# Fitting a nanobody to a TonB family protein

This site on a TonB family protein from Temperatibacter marinus posed a mixed chemical problem. A helix with hydrophobic side chains lay beside a strand with exposed backbone, and basic residues bordered both. A nanobody had to cover nonpolar surface while accommodating hydrogen-bonding groups and positive charge.

Target sequence: MIKNSIIALLALFLMTTVDVQASEVKQWQTKLVKQISKYQKYPRSAMNREIEGRAIVRIVFNADGSVASHEVLESTGAKVLDREIPKVVNKLKMPQLPDGKETYSLKVPFTWLLG

Starting nanobody: QVQLVESGGGLAKPGGSLRLSCVATGTEISNNGAGWYRQAPGKDRELVAEISGALNTKYADSVKGRFTISRDDAKNAVYLQMSDLKSEDTAVYYCNIETSLNPGSPDFVFEYWGQGTRVTVSS

Here is the predicted structure of the unmutated complex.
């Protein structure tokens, strides 16, 4: 009886710690999306001319969550929008990702839509 | 923790063949994009071949017709069959897997890379 209860508690603990870690990675990603939304500006000149666009940016984070580098993989096609990308990236401050890696590389969309 | 381990590199003569393997742990490669990249000394890393979760393939022009990418989801592995090897194929070959950890944000993808396997083609 006690052995079975201890085994069940260990199994439950292991399952909950894995679920918590997966949830923390999803929460980390959600924080990134929120920061991008917070810092991203729609330039008035682009808005007035109804210029829209989507870029794909590779962002490399250090283990501590600071940005190590970024690279625009796909431009929006509009310089007025592309110039906003480093302004956002340079403001990103993320917590440490709990999976223990030394660096993290992500492909991150940047989207400017009027609607 | 996601890990990718490449193997199958080595020394080959021009016209020879090698088969590279990449085994993933900590994530399933099914439904994810996977690919092979290479980096020759003094050059930037370049795409060699990629395969989508839907088995669509894309190849660099320099290897088209000579290299074949494939995947085995049951073994959680990606392969690169290299045939008619040339000296310009000499490089370190890296496996790459892209995955989204959050279905609600599928366009945000993590990139995972292996440590590389060296291929040397020389007479």
């Amino acid at each position: 009886m006690i052995k079975n209860s201890i085994i069940a508690l260990l199994a439950l603990f292991l399952m909950t710690t894995v679920d918590v870690q997966a949830s923390e990675v999803k929460q980390w990603q959600t924080k990134l999306v929120k920061q991008i939304s917070k810092y991203q500006k729609y330039p008035r000149s682009a808005m007035n001319r109804e210029i829209e666009g989507r870029a794909i940016v590779r962002i490399v984070f250090n283990a501590d969550g600071s940005v190590a580098s970024h690279e625009v993989l796909e431009s929006t096609g509009a310089k007025v929008l592309d110039r906003e990308i480093p302004k956002v990236v340079n403001k990103l401050k993320m917590p440490q990702l709990p999976d223990g890696k030394e660096t993290y590389s992500l492909k991150v969309p940047f989207t400017w839509l009027l609607g | 923790q996601v890990q990718l381990v490449e193997s199958g590199g080595g020394l080959a003569k021009p016209g020879g063949s090698l088969r590279l393997s990449c085994v993933a742990t900590g994530t399933e490669i099914s439904n994810n994009g996977a690919g092979w990249y290479r980096q020759a000394p003094g050059k930037d890393r370049e795409l060699v071949a990629e395969i989508s979760g839907a088995l669509n393939t894309k190849y660099a022009d320099s290897v088209k017709g000579r290299f074949t990418i494939s995947r085995d989801d049951a073994k959680n592995a990606v392969y690169l069959q290299m045939s008619d090897l040339k000296s310009e194929d000499t490089a370190v070959y890296y496996c790459n897997i892209e995955t989204s950890l959050n279905p609600g944000s599928p366009d945000f993808v993590f990139e995972y890379w292996g440590q590389g396997t060296r291929v040397t083609v020389s007479s």

All structures and binding outcomes here were computed, and none was measured. Residues are numbered sequentially along each chain, without an antibody numbering scheme.

At the start, CDR3 supplied nearly the whole interface. Binder V109 and E111 paired through their backbones with target K107 and S105, while binder E98 and E111 formed salt bridges to the target's basic side chains. Binder L101, F108 and F110 provided hydrophobic packing. Each step mutated the parent sequence, meaning the best design up to that point.

## 1. S100P

S100P was predicted to boost binding and entered the parent sequence. Neither serine nor proline made steady target contact at this CDR3 position, so proline may have acted by restricting the loop's shape. Binder L101 gained packing on target L106, binder N102 reached target K26, and framework Y37 hydrogen-bonded to target R58. Binder E111 lost its salt bridge to target K107.

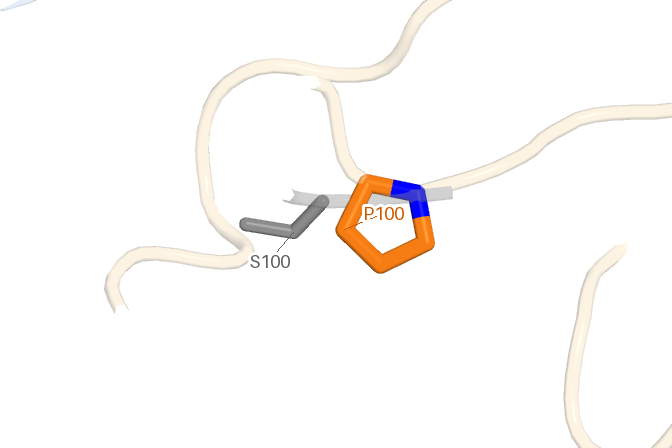
S100P is shown with no target residue near enough to draw; close-ups use gray for old side chains, orange for new ones and blue for the target. Here and below, any dashes link polar atoms that lie close in one sampled model; the text goes by what most predictions agree on, which may be fewer bonds.

## 2. V109I

With V109I, predicted binding was unchanged, and the parent sequence stayed. The backbone hydrogen bond to target K107 survived. Isoleucine added packing on that lysine, but binder N102 and F110 lost contacts, perhaps offsetting it.

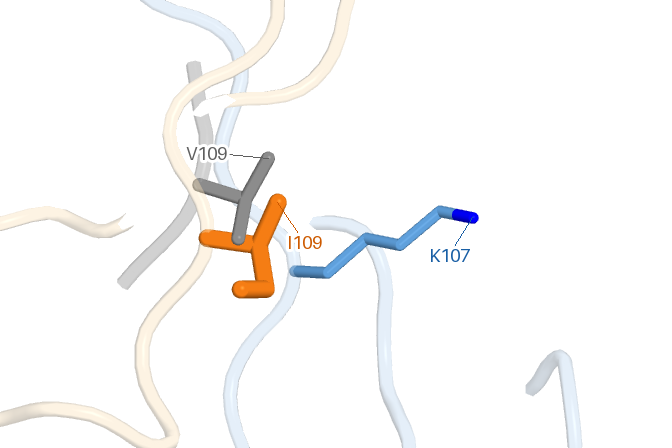
V109I is shown beside target K107.

## 3. E50K, N102F and S105P

Together, E50K, N102F and S105P were inferior by the score and were dropped. In CDR2, E50K brought a positive charge near target K107, a plausible source of repulsion. Binder residue 102 gave up packing on target K26 and only grazed Q29, while the new proline had no steady contact. The separate costs could not be resolved.

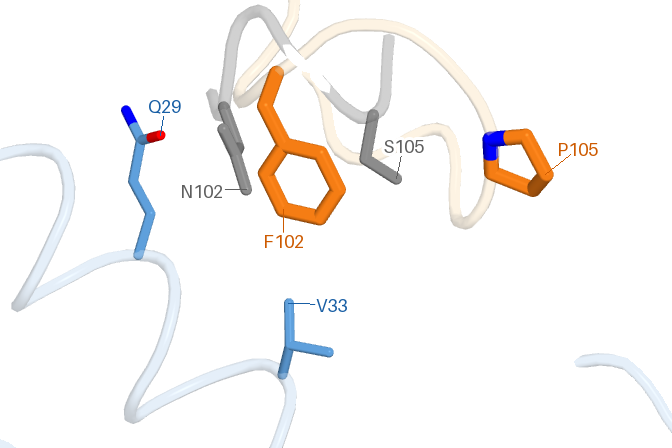
N102F and S105P are shown near target Q29 and V33, with the old binder overlaid on the new pose.

## 4. L101K, F108W and V109L

Predicted binding was far weaker with L101K, F108W and V109L, so none was kept. The binder's leucine 101 had packed against target V25, Q29 and L106, whereas lysine found no steady partner. The pose shifted, and binder W108 missed target Q29 and L32, though L109 kept the backbone bond. Charge in a nonpolar patch and a bulkier ring were both possible causes.

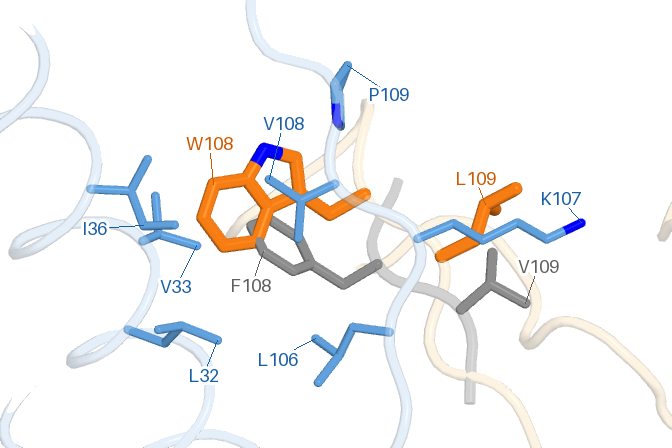
F108W and V109L are shown with target L32, V33, I36 and L106 through P109.

## 5. L101Q

L101Q was predicted to diminish binding and was rejected. Glutamine only brushed target Q29, giving up leucine's packing on target V25 and L106. This single mutation suggested that the patch between helix and strand preferred a hydrocarbon side chain to an amide.

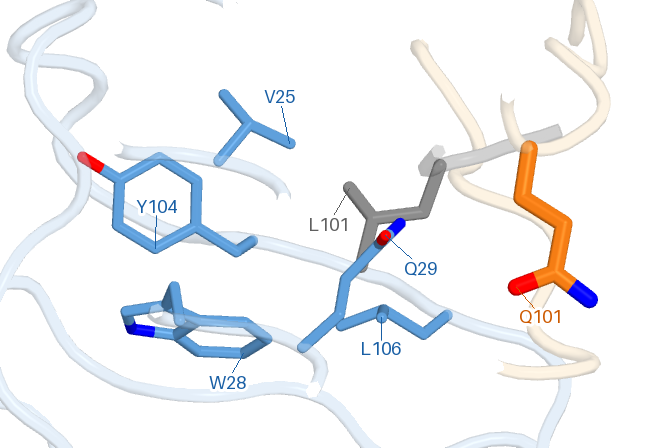
L101Q is shown among target V25, W28, Q29, Y104 and L106.

## 6. V109I and F110E

The pair V109I and F110E was superior by the score and joined the parent sequence. Binder I109 retained its backbone bond. Glutamate 110 still packed on target Y104 and L106, as phenylalanine had, and added a hydrogen bond to Y104. Binder N102 gained a hydrogen bond to target Q29, although binder L101 lost packing. Because V109I alone had been neutral, F110E probably drove the gain, its carboxylate suiting the tyrosine hydroxyl and basic surroundings.

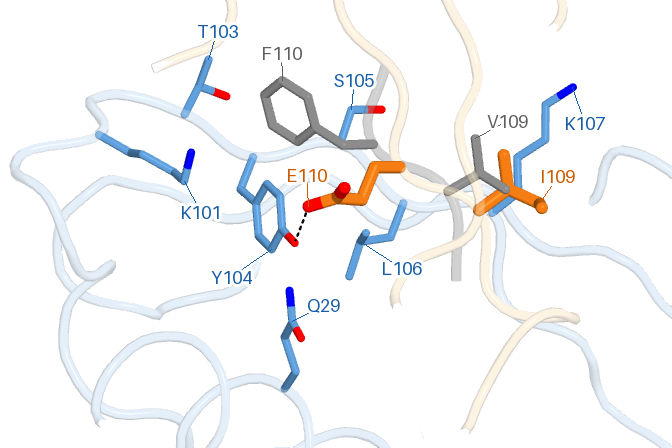
F110E and V109I are shown with target Q29, K101 and T103 through K107.

## 7. T99K and S105N

T99K with S105N left predicted binding about the same, and neither was retained. Binder position 99 had no steady target contact before or after. Binder residue 105 went from skimming target V33 to a backbone hydrogen bond with target Q29, but binder N102 and E110 lost their hydrogen bonds. The gains and losses may have cancelled.

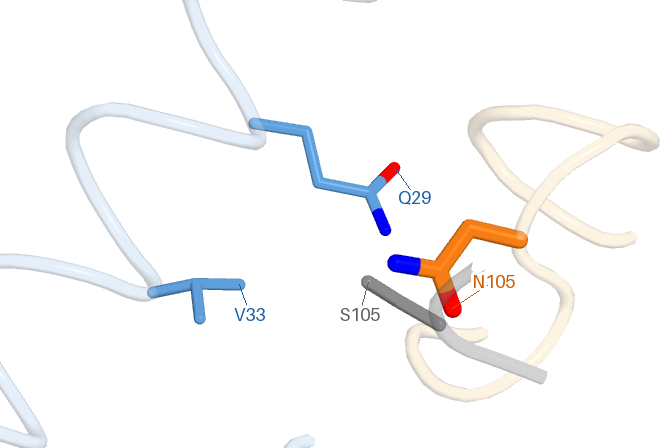
S105N is shown near target Q29 and V33.

## 8. F108I and E111D

Predicted binding fell sharply with F108I and E111D, and both were discarded. The complex could not be modelled with confidence. In the parent sequence, F108 had covered target V33, I36, V108 and P109, while E111 had salt-bridged target R58 and K107 and hydrogen-bonded to target S105. Both replacements were smaller, and either could have fallen short.

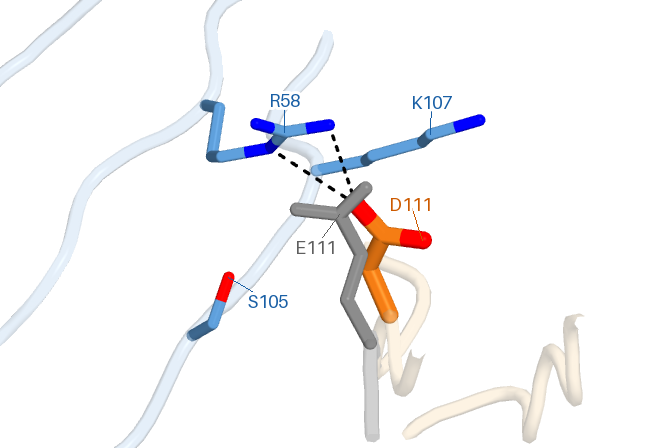
E111D is shown with target R58, S105 and K107.

## 9. L101Y and E110Q

L101Y and E110Q proved far inferior by the score and were set aside. No reliable pose emerged. Binder L101 had rested on target Q29, and binder E110 had hydrogen-bonded to target Y104. The larger ring or the loss of negative charge might have been responsible.

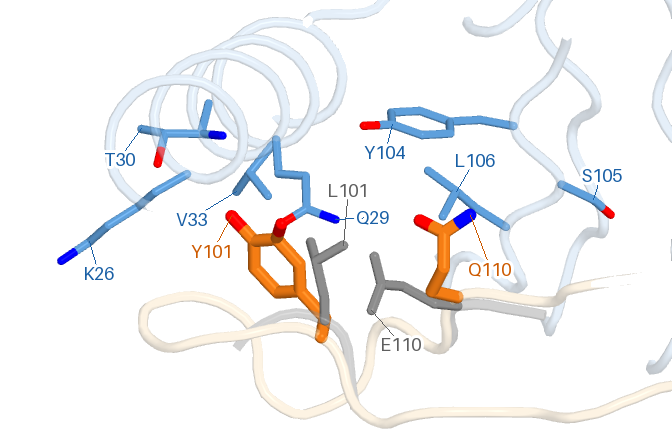
L101Y and E110Q are shown with target K26, Q29, T30, V33 and Y104 through L106.

## 10. L101V

L101V greatly reduced predicted binding and was not carried forward. Valine packed on target Q29 just as leucine had, while binder N102 lost its hydrogen bond to that residue. These modest changes did not explain so large a drop. Valine's shorter, beta-branched side chain may have suited the loop poorly.

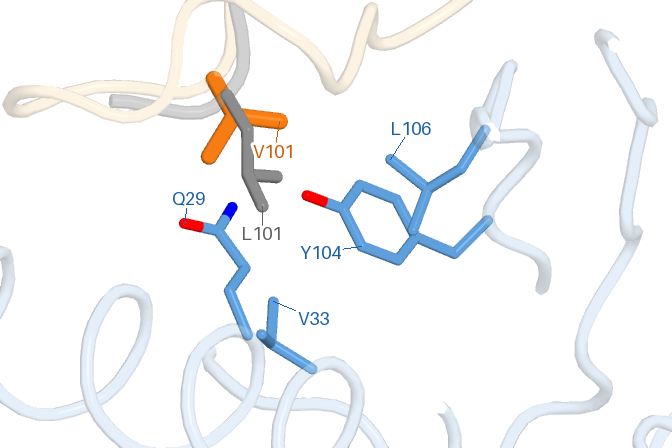
L101V is shown with target Q29, V33, Y104 and L106.

## 11. E98Y

E98Y was predicted to diminish binding severely, leaving the parent sequence in place. The glutamate at the base of CDR3 had formed a salt bridge with target K107, and tyrosine yielded no dependable pose. Charge and bulk changed together, so their effects could not be separated.

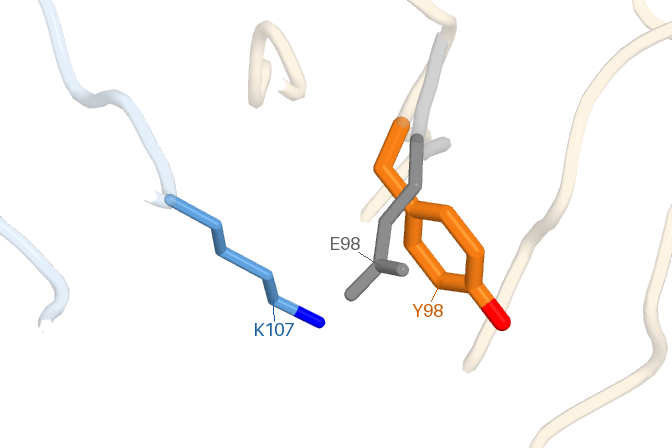
E98Y is shown beside target K107.

## 12. N102S and E111D

With N102S and E111D, predicted binding was much weaker, and the pair was rejected. The pose was too uncertain to interpret. Both mutations shortened polar side chains, one that had bonded to target Q29 and one that had reached target R58, S105 and K107. E111D was shared with step 8, which cast suspicion on aspartate's shorter reach without isolating it.

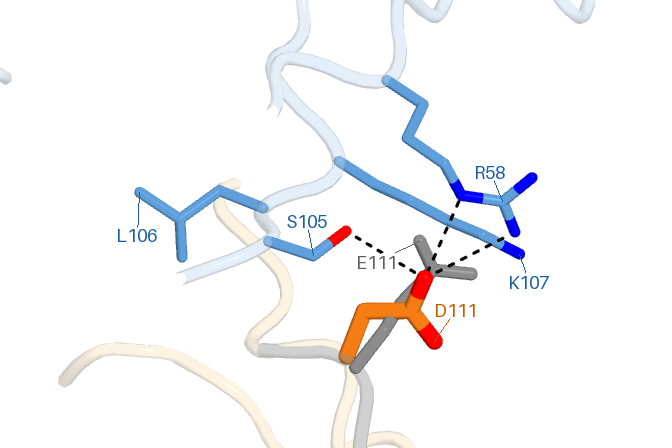
E111D is shown with target R58 and S105 through K107.

## 13. E98Q

E98Q made no clear difference to predicted binding, so the parent sequence kept glutamate. A hydrogen bond to target K107 replaced the salt bridge. Negative charge therefore appeared dispensable here, and tyrosine's poor result more likely reflected its size or shape.

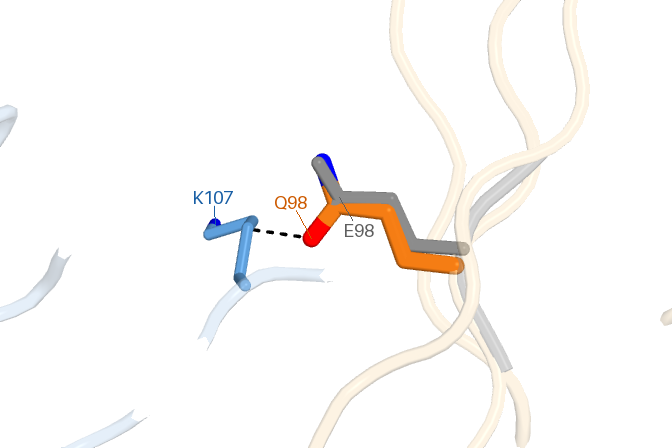
E98Q is shown beside target K107.

## 14. A34L, T99K and E110P

A34L, T99K and E110P greatly weakened predicted binding and were dropped. No trustworthy pose was obtained. Neither A34 in CDR1 nor T99 in CDR3 had touched the target steadily. Proline removed the carboxylate that had bonded to target Y104 and may have distorted the strand pairing, though a larger residue at binder position 34 could also have disturbed the fold.

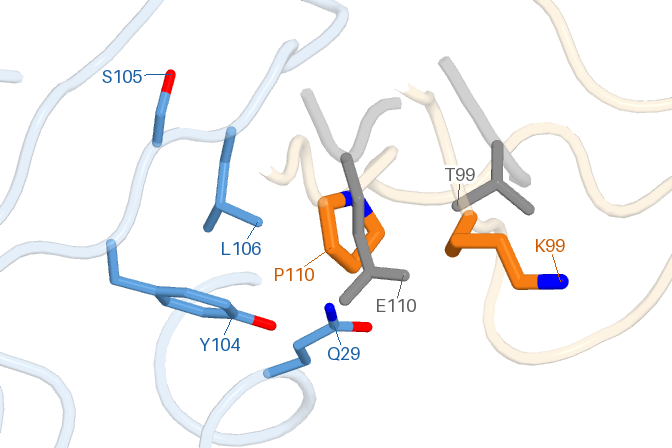
E110P and T99K are shown with target Q29 and Y104 through L106.

## 15. N102V, F108I and Y112R

Predicted binding improved with N102V, F108I and Y112R, and all were adopted. Binder V102 traded a hydrogen bond for packing on target V25, K26 and Q29. Binder I108 left the phenylalanine's patch for target Q29, L32 and L106, and binder L101 settled against target V25, W28, Y104 and L106.

This rearranged hydrophobic packing plausibly outweighed placing binder R112 near the like charge of target K101, where tyrosine had only grazed target Y104. No mutation could take sole credit, but the tolerance of F108I here pointed further toward E111D in step 8.

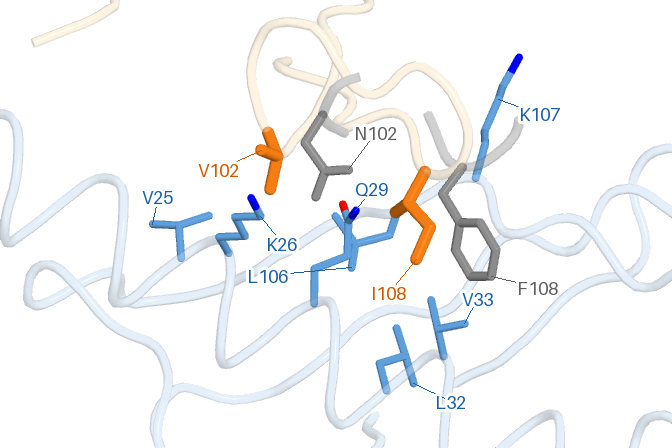
F108I and N102V are shown with target V25, K26, Q29, L32, V33, L106 and K107.

## 16. L101V

In the new parent sequence, L101V was far inferior by the score and was rejected. Valine lost leucine's packing on target V25, W28, Y104 and L106 and merely skimmed Q29. Binder E111 regained a salt bridge to target K107, which evidently did not compensate. Hydrophobicity seemed insufficient without leucine's length and shape.

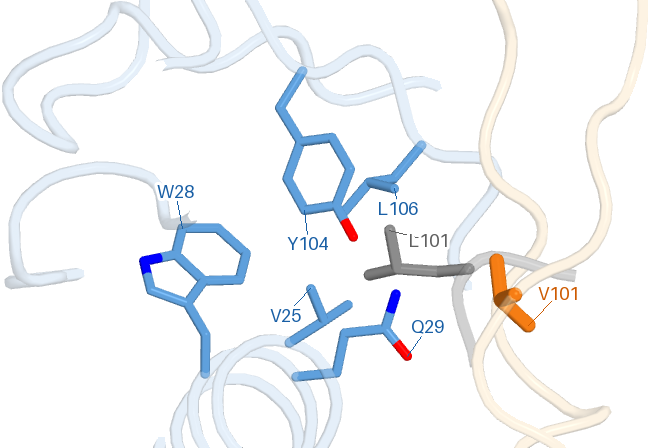
L101V is shown among target V25, W28, Q29, Y104 and L106.

## 17. D107F, I109W and E111Q

D107F, I109W and E111Q reduced predicted binding and were not kept. Binder F107 packed on target V33 and P109, improving on aspartate's glancing contacts, and W109 preserved the backbone bond. Binder Q111, however, replaced the salt bridge to target R58 with a hydrogen bond, and binder I108 lost target L32. The missing charge was a plausible but unisolated cause.

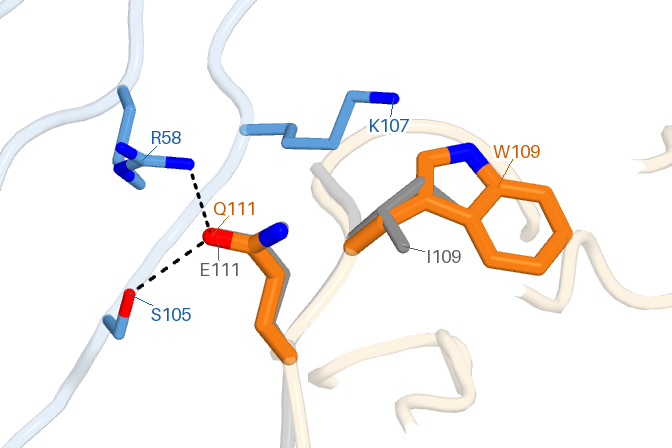
E111Q and I109W are shown with target R58, S105 and K107.

## The final design

The best design came from step 15 and was far superior to the start by the score, with a confidently predicted interface. It carried S100P, N102V, F108I, V109I, F110E and Y112R, all in CDR3.

Final nanobody: QVQLVESGGGLAKPGGSLRLSCVATGTEISNNGAGWYRQAPGKDRELVAEISGALNTKYADSVKGRFTISRDDAKNAVYLQMSDLKSEDTAVYYCNIETPLVPGSPDIIEERWGQGTRVTVSS

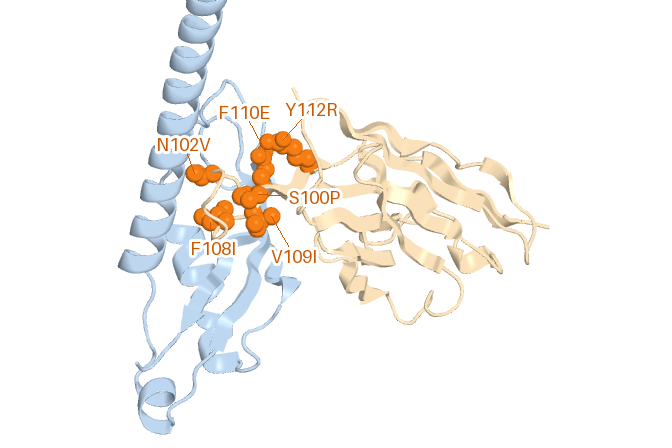
The final complex is shown with the target in pale blue, the binder in pale orange and the mutated side chains as orange spheres.

## What this target wants

The predictions favored a CDR3 that paired with the target strand while packing against the helix. Binder positions 109 and 111 supplied backbone bonds to target K107 and S105, with valine or isoleucine serving at 109. Leucine at binder 101 filled the patch formed by target V25, W28, Y104 and L106. Binder V102 and I108 extended that packing, and proline at 100 probably shaped the loop.

Glutamate was favored at binder 111, facing target R58, and at binder 110, which salt-bridged target K101 in the final model. Binder 98 accepted glutamate or glutamine opposite target K107.

The clearest mutations to avoid were valine or glutamine at binder 101 and tyrosine at 98. On weaker evidence from combined mutations, the predictions also discouraged shortening or neutralizing binder E111, replacing binder E110 with glutamine or proline, and placing lysine at binder 50 near target K107.